Minibinder designs against a Clostridium GGDEF domain-containing protein

Target sequence: MAIMNNSPNSKPDIKIEKDNTTGIYNKNYIEALLNNRFPHMWLCTLMLIDIDDFKFINENHGKSEGDKVLREVSLILTDMVGELGTVARYEEDMFIIKLPLISKRAGFLFAEKLLNMIERAPIYLKGEKQYITVSIGICTFLKDENRFLTLNQWIKATENALLKAKAHGKNMIVQL

Starting minibinder: MREERRRERRKRYRKLLAEYKKLREEVEEKGEPTPKIEEKLQEIVRQILEYFDLEEEEEEEEE

Folding the sequences together gives this model.
Amino acid sequence: MAIMNNSPNSKPDIKIEKDNTTGIYNKNYIEALLNNRFPHMWLCTLMLIDIDDFKFINENHGKSEGDKVLREVSLILTDMVGELGTVARYEEDMFIIKLPLISKRAGFLFAEKLLNMIERAPIYLKGEKQYITVSIGICTFLKDENRFLTLNQWIKATENALLKAKAHGKNMIVQL
Amino acid sequence: MREERRRERRKRYRKLLAEYKKLREEVEEKGEPTPKIEEKLQEIVRQILEYFDLEEEEEEEEE
């Protein structure tokens, strides 16, 4: 039986691991952080963010320019998230954001800001101005809601939200 | 005028972040917030989102 509340582990001693392309946290780091915090979590919003048509960006402009897009997006995410949460590169063209104590409604509003900031930010690829979009999946964990009994259930629901955003036309947010 | 207003907003934003972090640490220690702390967290987050709205508007005006 898991021990709950009021006795969290001492300050986590989670190994810092970074993504070489963007310099932000990598998948191993954010997964370790989530596993450490989930048993003690009261409220947290999770976002998965995919760069729309990233494969076409690599095909049209090359891997070096695709890496530039990854770095530019990661800068927007880290600048806006700041001390409110944690940003990590989760997969090739996907980012994950952990926002502790951010409600379902506030999380959606935050995601709208991110979506709009990215869409409006010019990115110069081989000297040409380009605009890119992202798709965002959001799920909020709330302890007494009992929607997610395991971390894996919460992450999978967030992945499903992202898949729906991509299937329904991209450049949008789905919150489940 | 505009520059001073932006500096004042950024100062308030940093104070909001500091208060948010302090309340987050309290919630993590106790496991969940009291209703008063929950209301305070919601208000802080609302003001943080407002800060980003105001910064976006300033960027649009500068073009």

All structures and binding effects described here were computed, and none was measured.

1. The design combining Lys21→Met, Arg24→His, Leu49→Ala and Phe52→Gly was strongly disfavored by the calculation, and the starting design remained the parent sequence. The binder's Arg24 had hydrogen-bonded to the backbone of target Glu83 and lain against target Pro100 and Leu101, while binder Lys21 only grazed that glutamate. On the binder's second helix, Leu49 had covered target Leu109 and Phe110, and Phe52 had met target Met80. The variant could not be placed reliably on the target. Losing two large hydrophobic side chains and a hydrogen-bonding arginine together was a plausible cause.

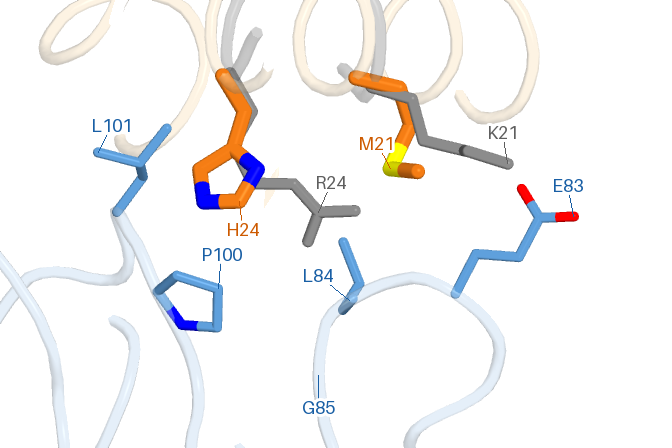
Arg24→His and Lys21→Met near target Glu83, Leu84, Pro100 and Leu101, with old side chains in gray, new ones in orange and target residues in blue. Here and below, any dashes link polar atoms that lie close in one sampled model; a bond that most other predictions lack is treated as absent in the text.

2. The single replacement Tyr20→His, on the first helix, was predicted to boost binding and gave the new parent sequence. The tyrosine had contacted target Leu84 and Leu101 and hydrogen-bonded to the backbone of target Pro100. Histidine retained only the Leu84 contact. The smaller ring may have been easier to accommodate, but the contacts alone did not explain the gain.

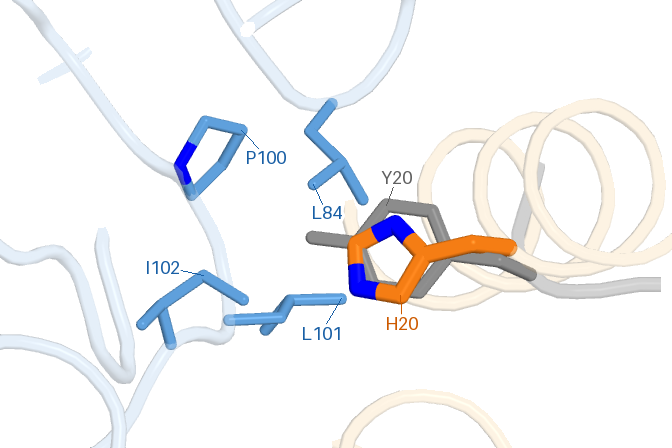
Tyr20→His beside target Leu84, Pro100, Leu101 and Ile102.

3. Val45→Leu, on the second helix, gave a poorer predicted binder and was dropped. Valine had sat against target Ile102, whereas leucine made only glancing contacts with target Leu101, Ile102, Ser103 and Ala106. Both side chains are hydrophobic, so shape was the likely issue, with the compact valine fitting this surface more closely.

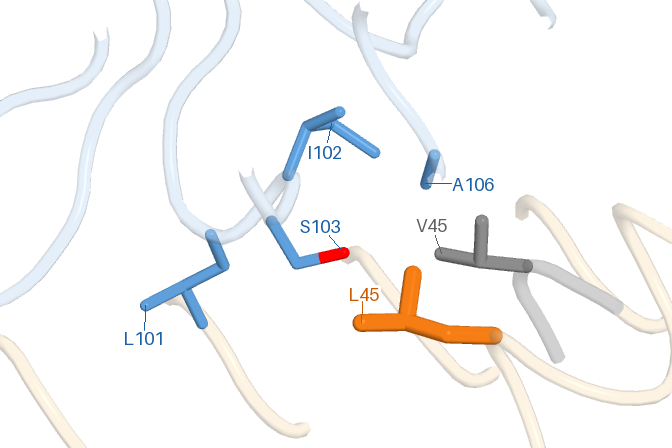
Val45→Leu beside target Leu101, Ile102, Ser103 and Ala106.

4. His20→Arg was predicted to be neutral, so histidine stayed. Arginine kept the contact with target Leu84 and added hydrogen bonds to the backbone of target Leu84 and Pro100, and binder Phe52 reached target Phe110. However, the binder's Arg24 lost its bond to the backbone of target Glu83. The gains and the loss may have cancelled.

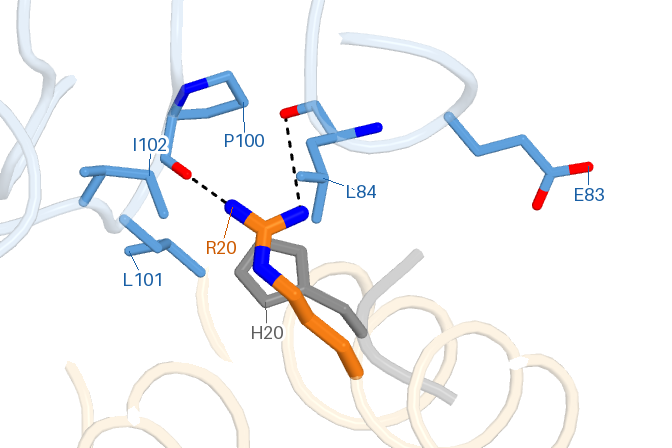
His20→Arg near target Glu83, Leu84, Pro100, Leu101 and Ile102.

5. Together, Arg5→Glu, Lys11→Ala, Glu38→Leu and Glu63→Gln left predicted binding about the same, and none was retained. Binder positions 5, 11 and 63 had no lasting contact with the target before or after. At position 38, on the second helix, leucine lay against target Trp42 as glutamate had, and the more hydrophobic side chain brought no evident advantage.

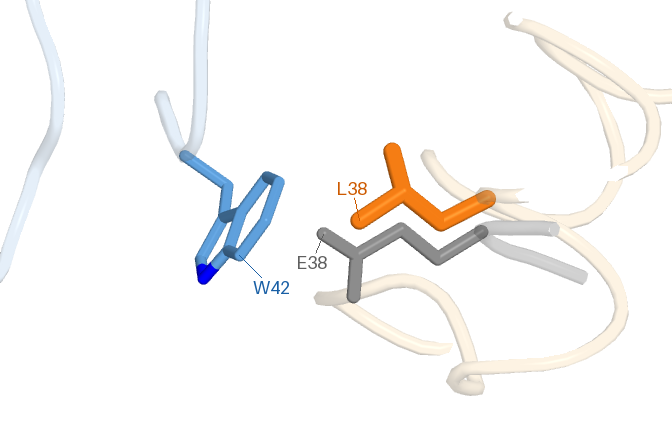
Glu38→Leu next to target Trp42.

6. The design with Glu38→Leu, Gln42→Asp and Glu59→Ala was favored by the calculation and became the parent sequence. The binder's Gln42 had made no stable contact, but aspartate, a good acceptor on a short side chain, hydrogen-bonded to target Ser103. Binder Leu38 now missed target Trp42 and only brushed target Leu43, and position 59 stayed clear of the target. Elsewhere, binder His20 reached target Ile102 and binder Val45 reached target Ala106. The new hydrogen bond was the most attractive explanation, although Asp42 was never tested alone.

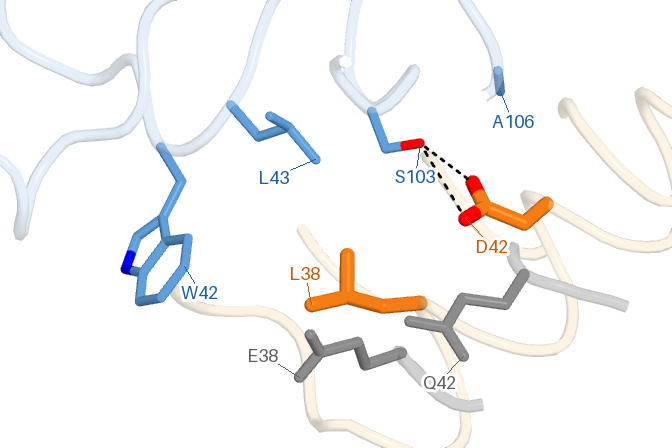
Glu38→Leu and Gln42→Asp near target Trp42, Leu43, Ser103 and Ala106.

7. Leu17→Phe, Lys21→Phe and Leu38→Ser were together predicted to diminish binding sharply, and were discarded. On the binder's first helix, Phe17 kept the leucine's contact with target Leu84 and added target Gly82, while Phe21 lost the lysine's faint touch on target Glu83. Binder Ser38 no longer reached target Leu43, and binder Val45 came off target Ile102. The added aromatic bulk may have disturbed how the helices sat, but these modest contact changes did not fully account for so large a drop.

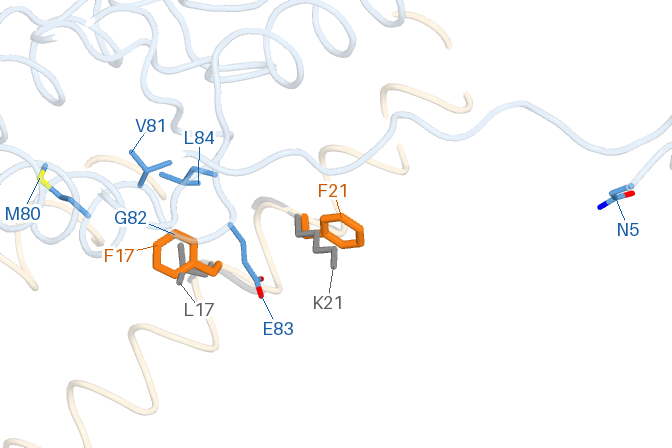
Leu17→Phe and Lys21→Phe near target Met80, Gly82, Glu83 and Leu84.

8. The calculation was indifferent to the combination of Arg24→Lys, Glu28→Lys and Glu60→Ala, and the parent sequence stood. Binder Lys24 still touched target Leu101 but lacked the arginine's contact with target Pro100 and its bond to the backbone of target Glu83. Binder His20 and Val45 both lost target Ile102. Positions 28 and 60 of the binder had formed salt bridges in the starting design, but had no persistent partner in either the parent sequence or this variant. The Arg24 hydrogen bond therefore appeared dispensable here.

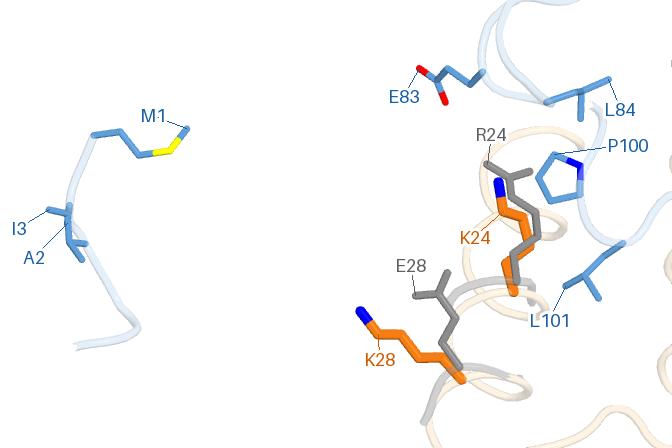
Arg24→Lys and Glu28→Lys with target Met1, Ala2, Ile3, Glu83, Pro100 and Leu101.

9. Leu38→Val was neutral in the prediction and was not carried forward. Valine settled against target Leu43, which leucine had only skimmed. Binder Pro33 also gained target Leu101, and binder Asp42 gained target Ala106. Either aliphatic side chain seemed adequate at this edge of the interface, and the extra contacts made no appreciable difference.

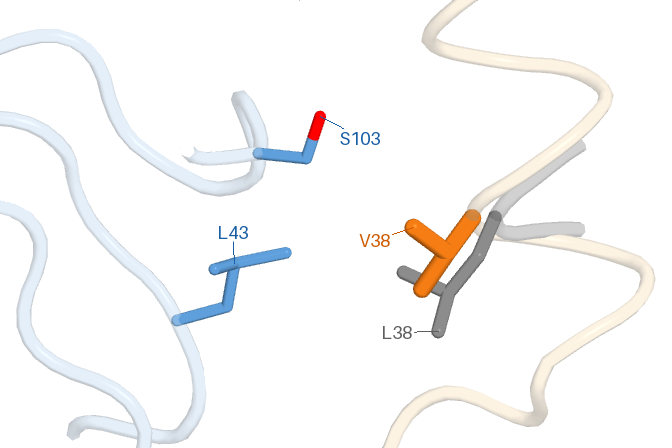
Leu38→Val beside target Leu43 and Ser103.

10. With Arg24→Phe, Leu49→Tyr and Phe52→Gln, the design was predicted to bind far worse and was set aside. Binder Phe24 lay against target Asn9, Pro100 and Leu101 but could not form the arginine's hydrogen bond. Binder Tyr49 kept target Leu109, Phe110 and Lys113, and added contact with target Ala106 and a bond to its backbone. Binder Gln52 stayed by target Lys113 but traded the phenylalanine's nonpolar contacts with target Met80 and Met117 for a bond to the Met80 backbone. The binder shifted, separating its His20 from target Ile102 and its Glu56 from target Lys113. The new hydrogen bonds were probably poor compensation for disturbing a hydrophobic patch.

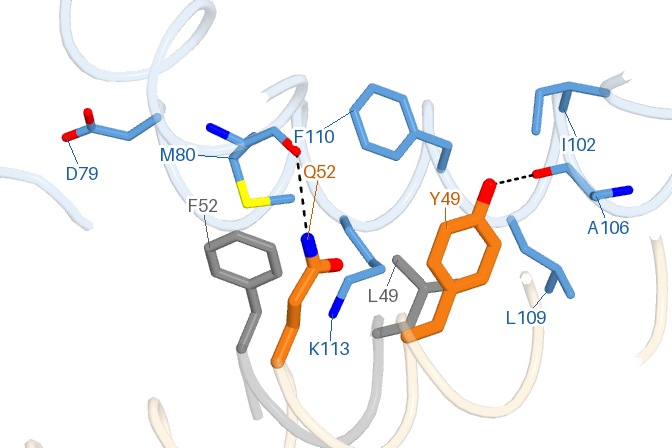
Leu49→Tyr and Phe52→Gln near target Met80, Ala106, Leu109, Phe110 and Lys113.

11. The set His20→Phe, Glu32→Gln and Leu41→Tyr was predicted to be deleterious and was not kept. Binder Phe20 touched target Leu84 and Ile102 as histidine had, and Gln32, in the binder's loop, preserved the contact with target Trp42. Binder Tyr41 met target Leu101 more fully than leucine had. Meanwhile, binder Leu17 lost target Leu84 and binder Arg24 lost target Pro100, suggesting that the larger rings together nudged the first helix away.

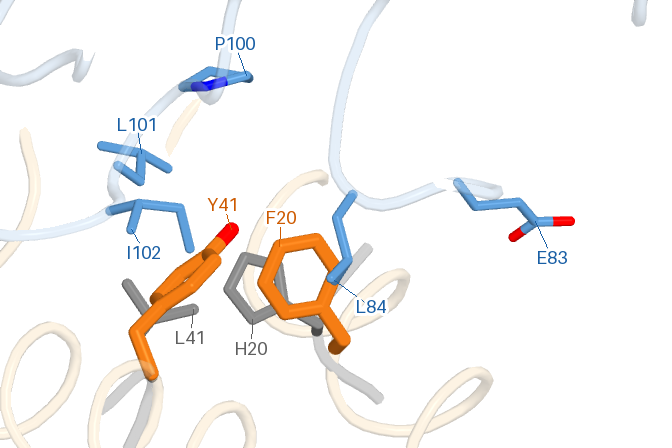
His20→Phe and Leu41→Tyr near target Leu84, Pro100, Leu101 and Ile102.

12. Val27→Lys, Leu49→Ala and Phe52→Thr produced a much poorer predicted binder, leaving the parent sequence unchanged. No dependable binding arrangement emerged. The replacements put a charge where binder Val27 had met target Leu101, and shortened the side chains that had covered target Met80, Leu109, Phe110, Lys113 and Met117. As in designs 1 and 10, changing binder Leu49 and Phe52 together accompanied a large loss, which implicated the pair without separating their roles.

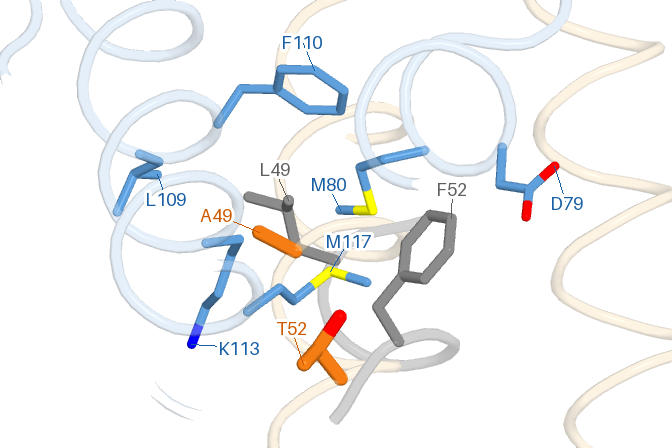
Phe52→Thr and Leu49→Ala near target Met80, Leu109, Phe110, Lys113 and Met117.

13. Glu28→Lys, Ile48→Val and Leu54→Ala had little net effect on predicted binding and were not adopted. Binder positions 28 and 54 remained without a regular partner. On the second helix, Val48 maintained the isoleucine's contact with target Leu84, so a slightly smaller branched side chain appeared sufficient. Binder His20 lost target Ile102 at no obvious cost.

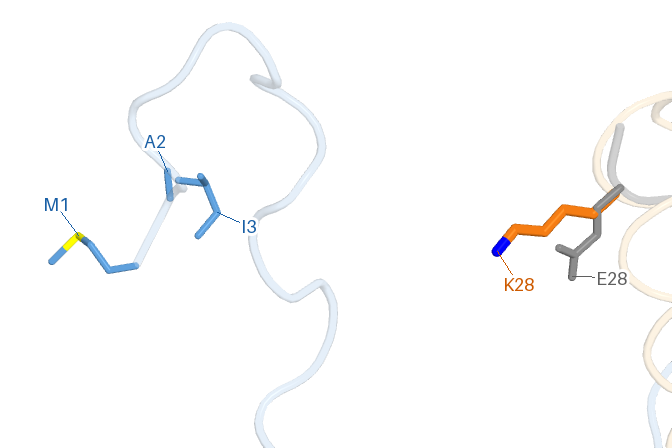
Glu28→Lys near target Met1, Ala2 and Ile3.

14. Pro33→Met, in the loop between the binder's helices, was predicted to bind about as well as the parent sequence, which was retained. Proline had rested on target Trp42, and the longer methionine met target Leu43 instead. Binder Val27 gained target Trp42, and binder His20 gained contact with target Leu101 and a bond to its backbone. In exchange, binder Glu32 left target Trp42 and binder Arg24 lost its bond to target Glu83, apparently an even trade.

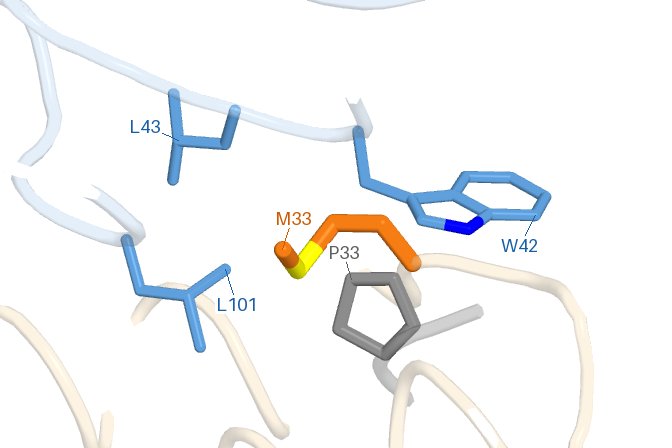
Pro33→Met beside target Trp42, Leu43 and Leu101.

15. The design carrying Glu28→Tyr, Pro33→Asn and Glu56→His was disfavored by the calculation and went no further. Binder Tyr28 made new contacts with target Pro8 and Leu101, and binder Asn33 stayed against target Trp42. That tryptophan gained binder Val27 and Leu38 but lost Glu32, and binder His20 left target Ile102. On the second helix, Glu56 had formed salt bridges with target Lys113 and Arg120, whereas histidine merely touched Arg120. Removing an acid from this basic patch was a likely contributor, though the polar loop replacement could also have mattered.

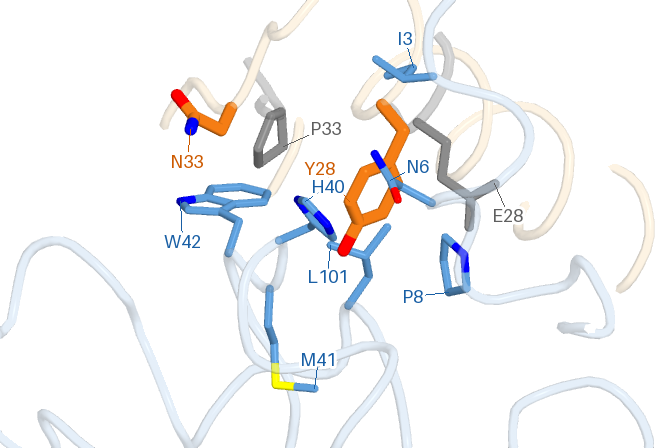
Glu28→Tyr and Pro33→Asn near target Pro8, Trp42 and Leu101.

16. Glu28→Arg was predicted to be neutral and was not taken forward. Where glutamate had lacked a stable partner, arginine hydrogen-bonded to the backbone of target Ser10, but it also brought a positive charge close to target Arg37. Binder Glu56 lost its salt bridge to target Arg120. The new bond may have been offset by these less favorable electrostatics.

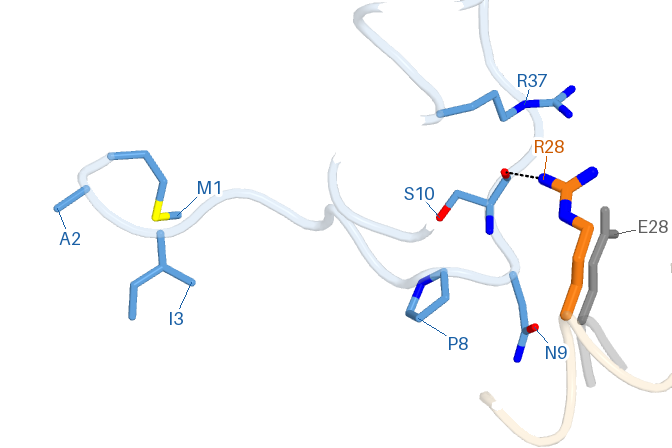
Glu28→Arg near target Pro8, Asn9, Ser10 and Arg37.

17. Arg5→Glu, Pro33→Leu, Leu41→Ala and Glu43→Ser together gave a better predicted binder, which became the parent sequence. Binder Leu33 spanned both target Trp42 and Leu43, where proline had reached only the tryptophan. Binder Ala41 sat against target Leu101, which the larger leucine had scarcely touched. Binder Val27 gained target Trp42, and binder His20 exchanged target Ile102 for Leu101, also bonding to its backbone. Binder positions 5 and 43 stayed out of contact. Similar shifts at His20 and Val27 had brought no gain in design 14, so fuller hydrophobic coverage by Leu33, a closer fit at Ala41, or both may have been responsible.

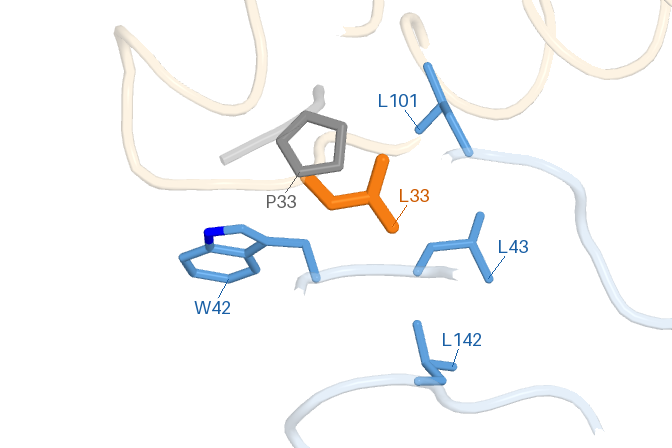
Pro33→Leu beside target Trp42, Leu43, Leu101 and Leu142.

18. Leu33→Met, Leu38→Ala, Ala41→Gly and Asp42→Arg were predicted to be strongly deleterious as a group, and the parent sequence was kept. Binder Met33 preserved the contacts with target Trp42 and Leu43, but the other replaced positions all lost hold of the target, including position 41 at target Leu101 and position 42 at target Ser103. Binder Val27 left target Trp42 and binder Val45 left target Ala106. Binder Leu23, Phe52 and Glu60 gained contacts with target Leu101, Lys113 and Arg120, respectively, and binder Arg46 moved away from target Arg105, but these changes did not compensate. The lost hydrogen bond and a helix-destabilizing glycine were both plausible causes.

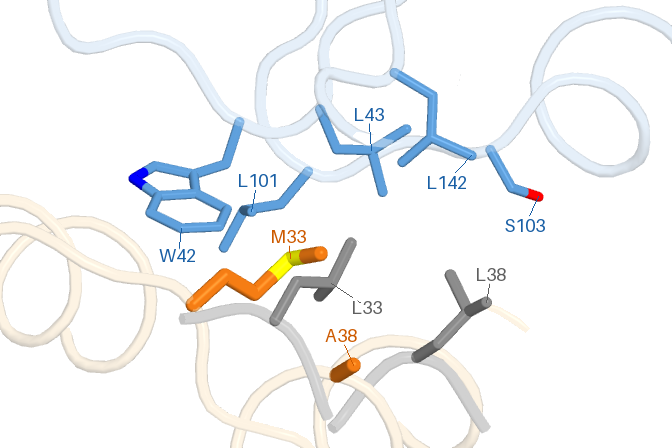
Leu33→Met and Leu38→Ala near target Trp42, Leu43, Leu101 and Ser103.

Design 17 was the best overall, with a confidently modelled interface and far better predicted binding than the starting design. It carried Arg5→Glu, Tyr20→His, Pro33→Leu, Glu38→Leu, Leu41→Ala, Gln42→Asp, Glu43→Ser and Glu59→Ala.

Final sequence: MREEERRERRKRYRKLLAEHKKLREEVEEKGELTPKILEKADSIVRQILEYFDLEEEEAEEEE

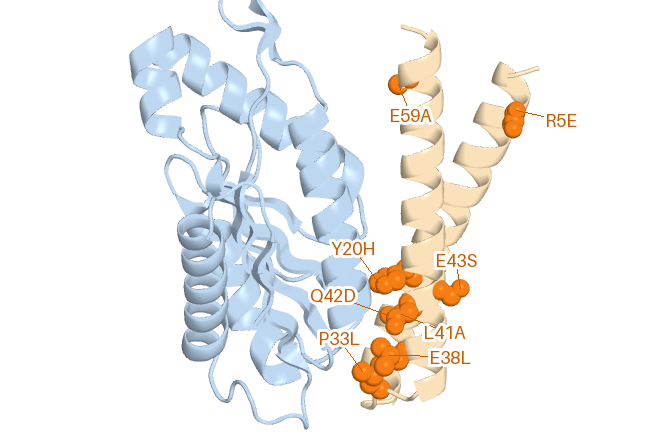
The final complex, with the target in pale blue, the binder in pale orange and the side chains that differ from the start as orange spheres.

For this target, the predictions favored a closely fitted hydrophobic face. Binder Leu49 and Phe52 covered target Leu109, Phe110 and Met80, and every design that changed both fared far worse. Binder Leu17 and Ile48 met target Leu84, with valine also tolerated at 48. Binder Val27, Ile37 and Ala41 surrounded target Leu101, while Leu33 covered target Trp42 and Leu43. In single replacements on the binder, valine was preferred to leucine at 45, facing target Ile102, and histidine to tyrosine at 20, where arginine did about as well.

Around that face, the favored design placed a hydrogen-bond acceptor, Asp42, by target Ser103, and acids at binder positions 53 and 56 by target Lys113 and Arg120. Binder Arg24 and Glu28 also made polar contacts, with target Glu83 and Arg37, but tolerated lysine. The predictions argued against small or polar residues at binder positions 49 and 52, added aromatic bulk near target Leu84 and Leu101, and stripping the contacts from binder positions 38 to 42, although these warnings came from combined replacements. Extra contacts or hydrogen bonds did not by themselves ensure better predicted binding.